# Swapping side chains on a minibinder for the PLEKHN1 PH domain

The target is the PH domain of human pleckstrin homology domain-containing family N member 1 (PLEKHN1).

Target sequence: AVCASRVKLQHLPAQEQWDRLLVLYPTSLAIFSEELDGLCFKGELPLRAVHINLEEKEKQIRSFLIEGPLINTIRVVCASYEDYGHWLLCLRAVTHRE

Starting minibinder, 93 residues: GKLVDELFFFGPYTDKSGKKYALTIYIYESKDDNGKIKYSYELEMYSRDAKSKKKEKTIEDFNSYKELSDFIKSNFINKKKYEKMLEYVKKSQ

Structure prediction before any mutation:
Amino acid sequence: AVCASRVKLQHLPAQEQWDRLLVLYPTSLAIFSEELDGLCFKGELPLRAVHINLEEKEKQIRSFLIEGPLINTIRVVCASYEDYGHWLLCLRAVTHRE
Amino acid sequence: GKLVDELFFFGPYTDKSGKKYALTIYIYESKDDNGKIKYSYELEMYSRDAKSKKKEKTIEDFNSYKELSDFIKSNFINKKKYEKMLEYVKKSQ
Repeated sequence: AVCASRVKLQHLPAQEQWDRLLVLYPTSLAIFSEELDGLCFKGELPLRAVHINLEEKEKQIRSFLIEGPLINTIRVVCASYEDYGHWLLCLRAVTHRE
Repeated sequence: GKLVDELFFFGPYTDKSGKKYALTIYIYESKDDNGKIKYSYELEMYSRDAKSKKKEKTIEDFNSYKELSDFIKSNFINKKKYEKMLEYVKKSQ
């Protein structure tokens, strides 16, 4: 994996936020929940099918948006600004490989 | 009911007419008339039709896992792929 961290995910427009382990691979994002018996798969998104939106107002809450025609928009809220900065660097690295 | 989980399966999932979809499944929890926990499901089917730039989705609601499972089996063609998806949905309860 290129990077991984615990985040809160919000599938807009819903208000619910989910604790998830988000994992970046060179070509996809994988989403898991951490359960007592291990990881439970919740989804996977090919990077070619989505766009990462870095609006300034999202930065203020340590978040970025995942958008695409085949999903509801997902807000990723990082646990710290350190995690947020790391995610931005990693996402930039994998998208620049195209 | 109360939303207790949300899963998405990018696919493609191909129906019997050859149309391709990405699927999102919402799981809701409620109590029946006897106070027992029961689950219901909302399936959002996003069209992967290359002719449209808009989000095109169809929404189906089910009162049980069996109804969801039966709908999926009746409408989609890759058994191995959709059975794996249904297994993940079952595990989320």

The target site centres on a strand running from C40 to P46. Around it lie H11, W18 and R20, the P69–N72 loop, and I74.

All structures and binding outcomes here are computed, not measured. Each candidate is built from and compared with the best design so far, called the reference.

## F8L

What happens when leucine replaces phenylalanine in the binder's first strand?

Result: The swap is expected to enhance affinity greatly, and this candidate becomes the reference. F8 lies against target H11, I31, G43 and I74. L8 instead touches target L45 and I71, keeps the backbone hydrogen bond to K42 and adds one to E44. The smaller side chain may let the two strands pair more closely.

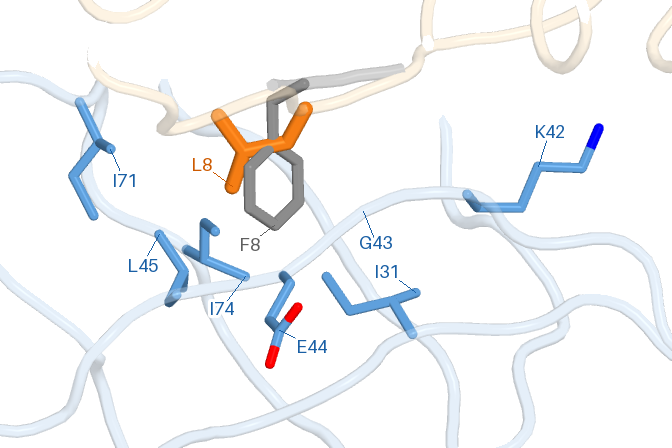
F8L near target I31, K42–L45, I71 and I74, with the old side chain gray, the new one orange and target residues blue. Here and below, any dashes link polar atoms that lie close in one sampled model; the text goes by what most predictions agree on, which may be fewer bonds.

## E6V/Y88S

How do valine in strand 1 and serine in helix 2 fare?

Result: By the model, this candidate is more likely to bind, so both swaps stay. V6 gives up glutamate's hydrogen bond to target H11 but still rests on H11 and W18, rings that plausibly suit a nonpolar neighbour. S88 only grazes target F41, where tyrosine made fuller contact. Either swap could be responsible.

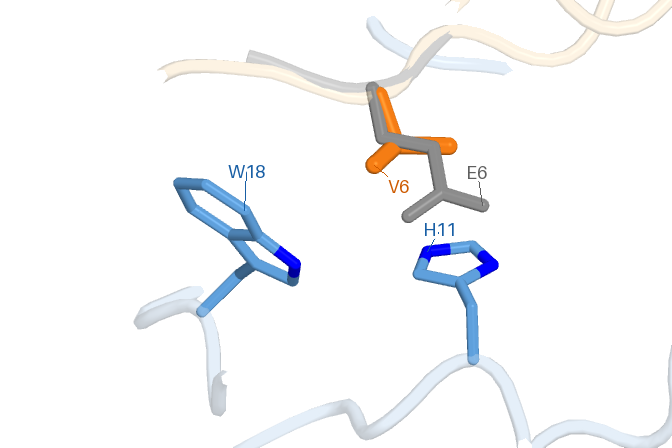
E6V beside target H11 and W18.

## F10A/T24L/K55R

What if a loop phenylalanine shrinks while strands 3 and 5 also change?

Result: The trio is expected to enhance affinity and gives the new reference. A10 sheds contacts with target P46, A49, L70 and I71, keeps L45 and adds a backbone hydrogen bond to E44. L24 brushes target H11 and N72. R55 keeps lysine's bond to the target I71 backbone and bonds to N72, which loses its bonds from binder Y26 and E44. Longer strand pairing may contribute, though no swap is isolated.

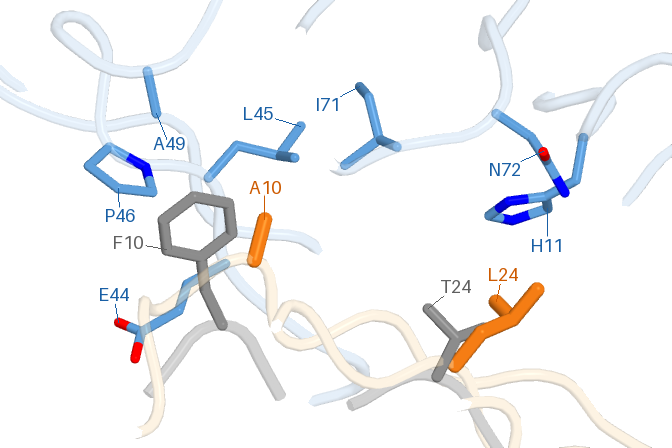
F10A and T24L with target H11, E44–P46, A49, I71 and N72.

## Y46T

Does threonine in place of tyrosine change anything on strand 4?

Result: Predicted affinity is about the same, and the reference stands. T46 still touches target L70 but loses the hydrogen bond to N72. Binder E44 and K57 form bonds to N72, perhaps compensating.

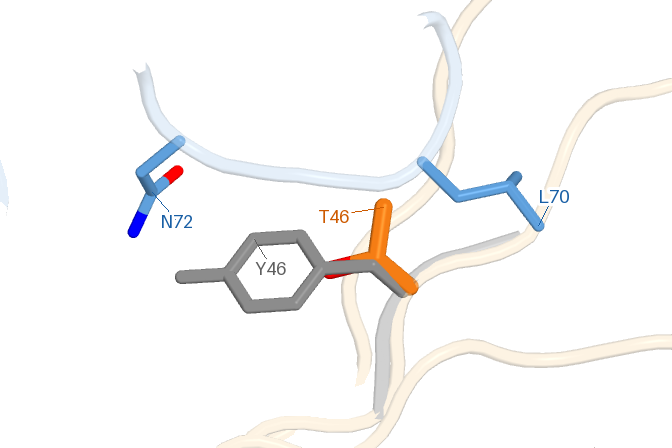
Y46T next to target L70 and N72.

## G11D/K84I/S88Y

What comes of a loop aspartate plus two swaps in helix 2?

Result: The model finds binding about as likely as before, leaving the reference unchanged. D11 forms a salt bridge with target R48 but sits near the like charge of target E44, so the effects may cancel. I84 loses lysine's contact with target F41, while Y88 touches that ring without serine's hydrogen bond.

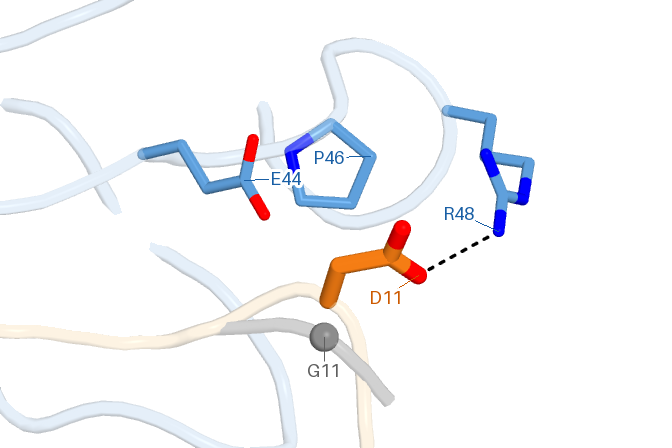
G11D among target E44, P46 and R48.

## L8E/S88E/S92M

How about glutamates in strand 1 and helix 2, with methionine near the binder's end?

Result: This candidate is far less likely to bind, by the model, and is dropped. E8 keeps the backbone bonds but brings a charge against nonpolar target L45 and I74, probably at a cost in lost hydration. E88 and M92 also forfeit hydrogen bonds to target F41 and K42, so the blame may be shared.

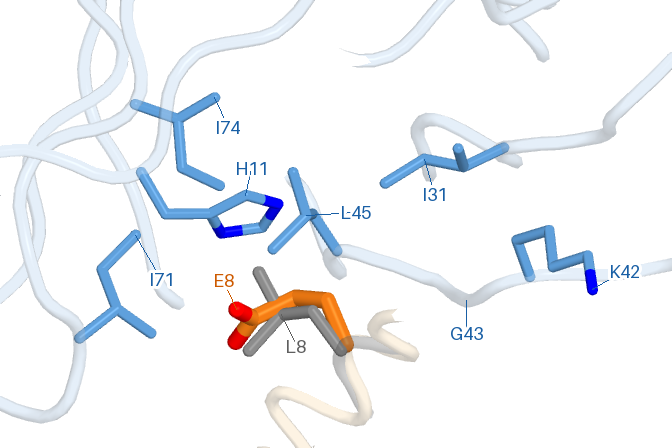
L8E surrounded by target H11, I31, L45, I71 and I74.

## L3H/D5Q/A22F

What do histidine and glutamine in strand 1 do alongside phenylalanine in strand 3?

Result: They are expected to reduce affinity sharply, and the reference holds. In the reference, L3 touches target E16 and W18, D5 forms salt bridges with target R20 and K42, and A22 meets target L70. Neutral glutamine cannot make those bridges, but the candidate has no reliable placement, so the cause is uncertain.

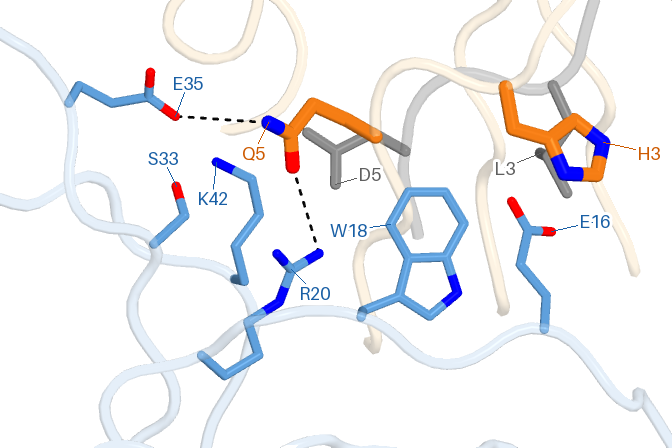
D5Q and L3H with target E16, W18, R20 and K42.

## V6E/S88Y

What if binder positions 6 and 88 return to their starting residues?

Result: Binding becomes much less likely, by the model, so neither reversal is kept. No dependable complex emerges. The swaps put a charge where V6 meets target H11 and W18, and remove the serine that bonds to target F41. Since an earlier combination tolerates S88Y, V6E is the likelier cause.

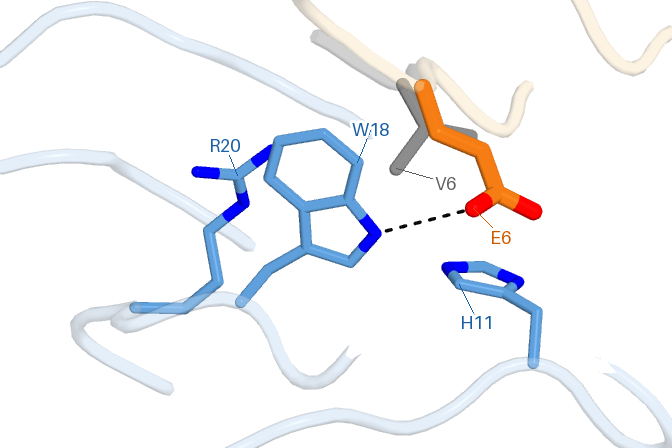
V6E facing target H11, W18 and R20.

## D5W/A10F/Y46V

How do two aromatic residues and a strand 4 valine perform together?

Result: Predicted affinity falls steeply, and the candidate is set aside. Its position on the target is unclear. W5 removes the charge paired with target R20 and K42, F10 restores bulk beside target L45, and V46 cannot replace tyrosine's bond to target N72. Their effects cannot be separated.

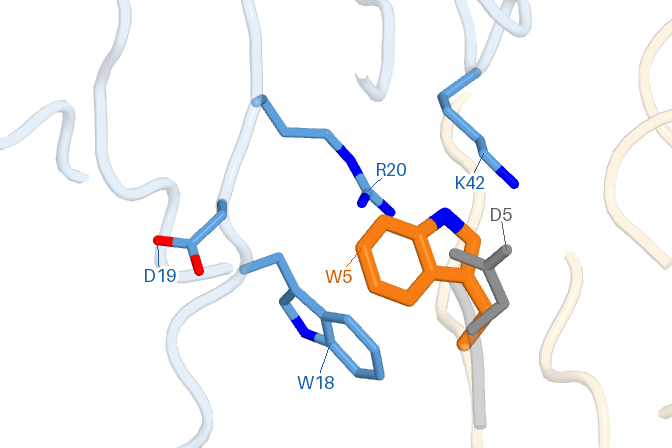
D5W, overlaid on the reference pose, with target W18, D19, R20 and K42.

## L3V/D5I

And two branched, nonpolar side chains early in strand 1?

Result: The pair is expected to reduce affinity greatly and is not kept. The model cannot settle on a binding arrangement. Valine shortens the side chain reaching target W18, and isoleucine removes the partner of target R20 and K42. Every candidate lacking D5 fares badly, suggesting its charge matters, although it never changes alone.

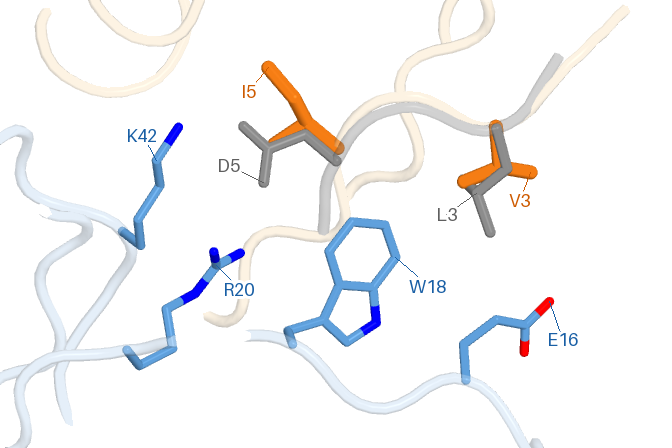
D5I and L3V, laid onto the reference pose, near target E16, W18, R20 and K42.

## V6Q/S88N

What is the effect of amides at binder positions 6 and 88?

Result: The model makes this candidate far less likely to bind, and the reference stays. Q6 retains valine's contacts and adds a hydrogen bond to target H11. N88 loses the bond to target F41, while binder F9 and K84 slip off target K42 and F41, respectively. These modest changes do not fully explain so large a drop.

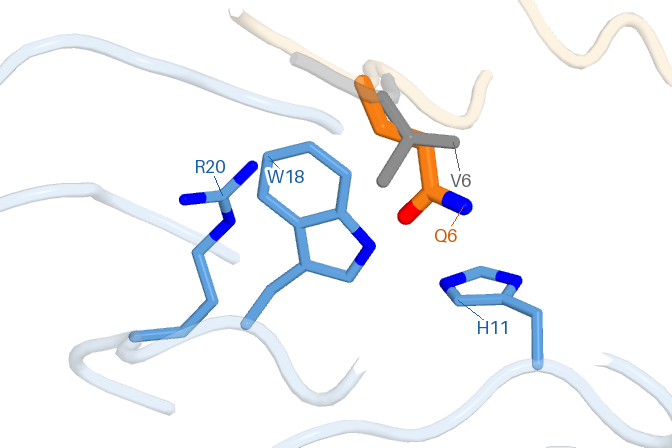
V6Q alongside target H11, W18 and R20.

## R55E

What does reversing a charge on strand 5 do?

Result: It is expected to reduce affinity, so arginine stays. R55 lies along target L70 and N72, hydrogen-bonding to N72 and the I71 backbone, whereas E55 touches only target P69. Glutamate is shorter and cannot donate hydrogen bonds from its side chain, which probably explains the loss.

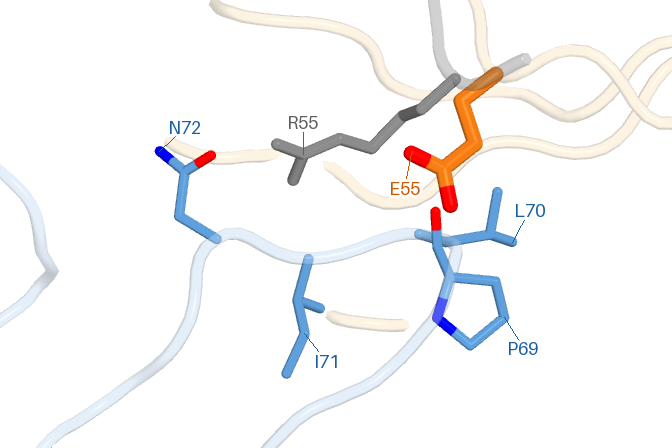
R55E at the target's P69–N72 loop.

## L8F/A10P/G11D

How does the binder respond to phenylalanine in strand 1, with proline and aspartate in the following loop?

Result: It is much less likely to bind, by the model, and the swaps are discarded. Without a trustworthy complex, the reasons are inferred. F8 undoes the earlier gain from leucine, and proline lacks the backbone NH that A10 may use to pair with target E44.

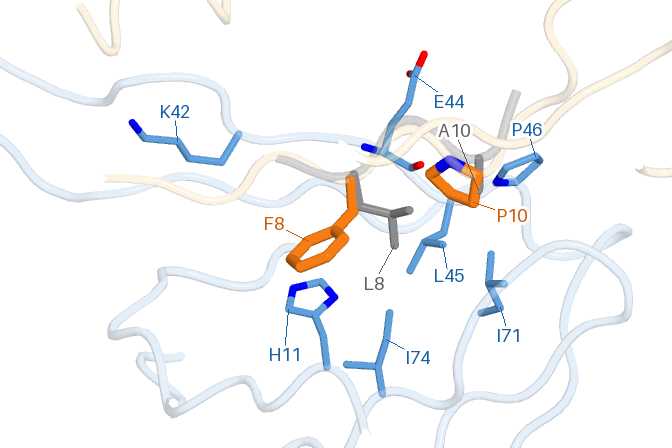
L8F and A10P, superimposed on the reference pose, with target H11, K42, E44–P46, I71 and I74.

## G11I/A22L/R48L

What about isoleucine in that loop and leucines on strands 3 and 4?

Result: A large reduction in affinity is expected, so the reference remains. In the reference, G11 skims target P46, A22 meets target L70, and binder R48 touches target P69. Larger residues at 11 and 22 might crowd the target, but the candidate's placement is too uncertain to tell.

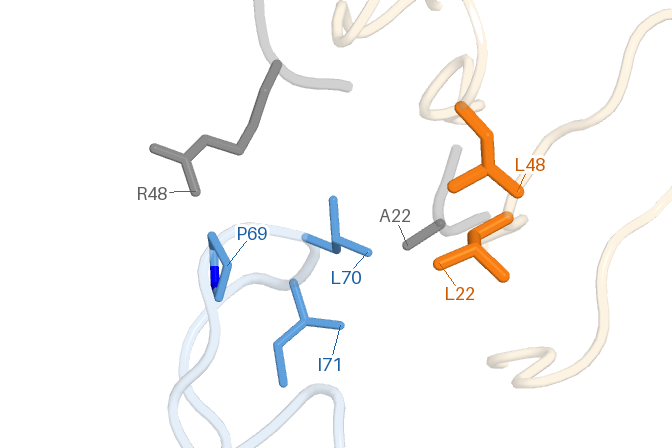
A22L and R48L, placed on the reference pose, beside target P69, L70 and I71.

## L7Q

Does glutamine behave like leucine at this strand 1 position?

Result: By the model, the candidate is less likely to bind, and leucine is retained. Both side chains lean on target K42, and binder K84 even gains a salt bridge with target E44. The contacts do not explain this outcome.

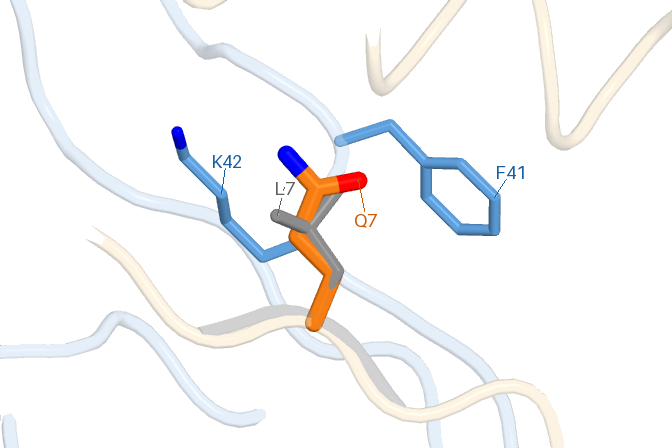
L7Q near target F41 and K42.

## V4M/R55S/S88E

What follows from swaps spread over strand 1, strand 5 and helix 2?

Result: Together they are expected to reduce affinity severely, and none is adopted. No convincing complex is predicted. V4 has little contact with target W18 to lose, so likelier costs are arginine's reach to target I71 and N72 and serine's bond to target F41.

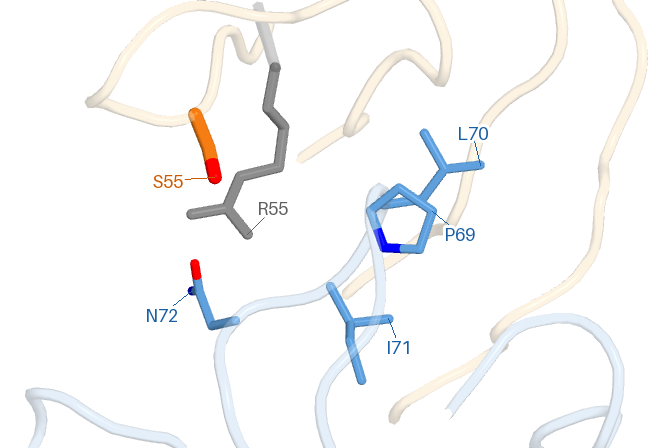
R55S, mapped onto the reference pose, with target P69–N72.

## What this target wants from a binder

The best design carries E6V/F8L/F10A/T24L/K55R/Y88S. By the model, it is far more likely to bind than the start, and its interface is confidently predicted.

Final sequence: GKLVDVLLFAGPYTDKSGKKYALLIYIYESKDDNGKIKYSYELEMYSRDAKSKKREKTIEDFNSYKELSDFIKSNFINKKKYEKMLESVKKSQ

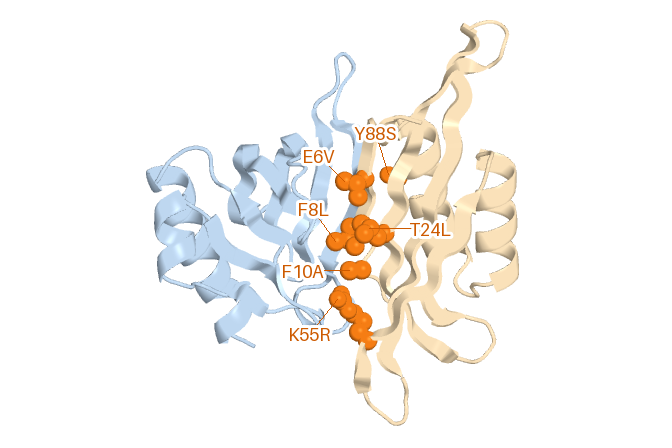
The final complex, with the target pale blue, the binder pale orange and side chains that differ from the start as orange spheres.

The predictions favor backbone pairing from binder positions 8 and 10 to target K42 and E44. Leucine at 8, against target H11, L45 and I74, has the clearest support, and alanine appears to suit 10. Single swaps also favor leucine over glutamine at 7, and arginine over glutamate at 55, where the binder bonds to target I71 and N72. Position 46 accepts tyrosine or threonine.

Combined swaps suggest, less firmly, aspartate at 5 for target R20 and K42, valine at 6 for target H11 and W18, and a small residue at 22 beside target L70. Serine at 88 bonds to target F41, though tyrosine is tolerated in one combination.

The predictions argue against phenylalanine at 8 and, more tentatively, against a charge there, polar residues at 6, proline at 10 and losing the negative charge at 5.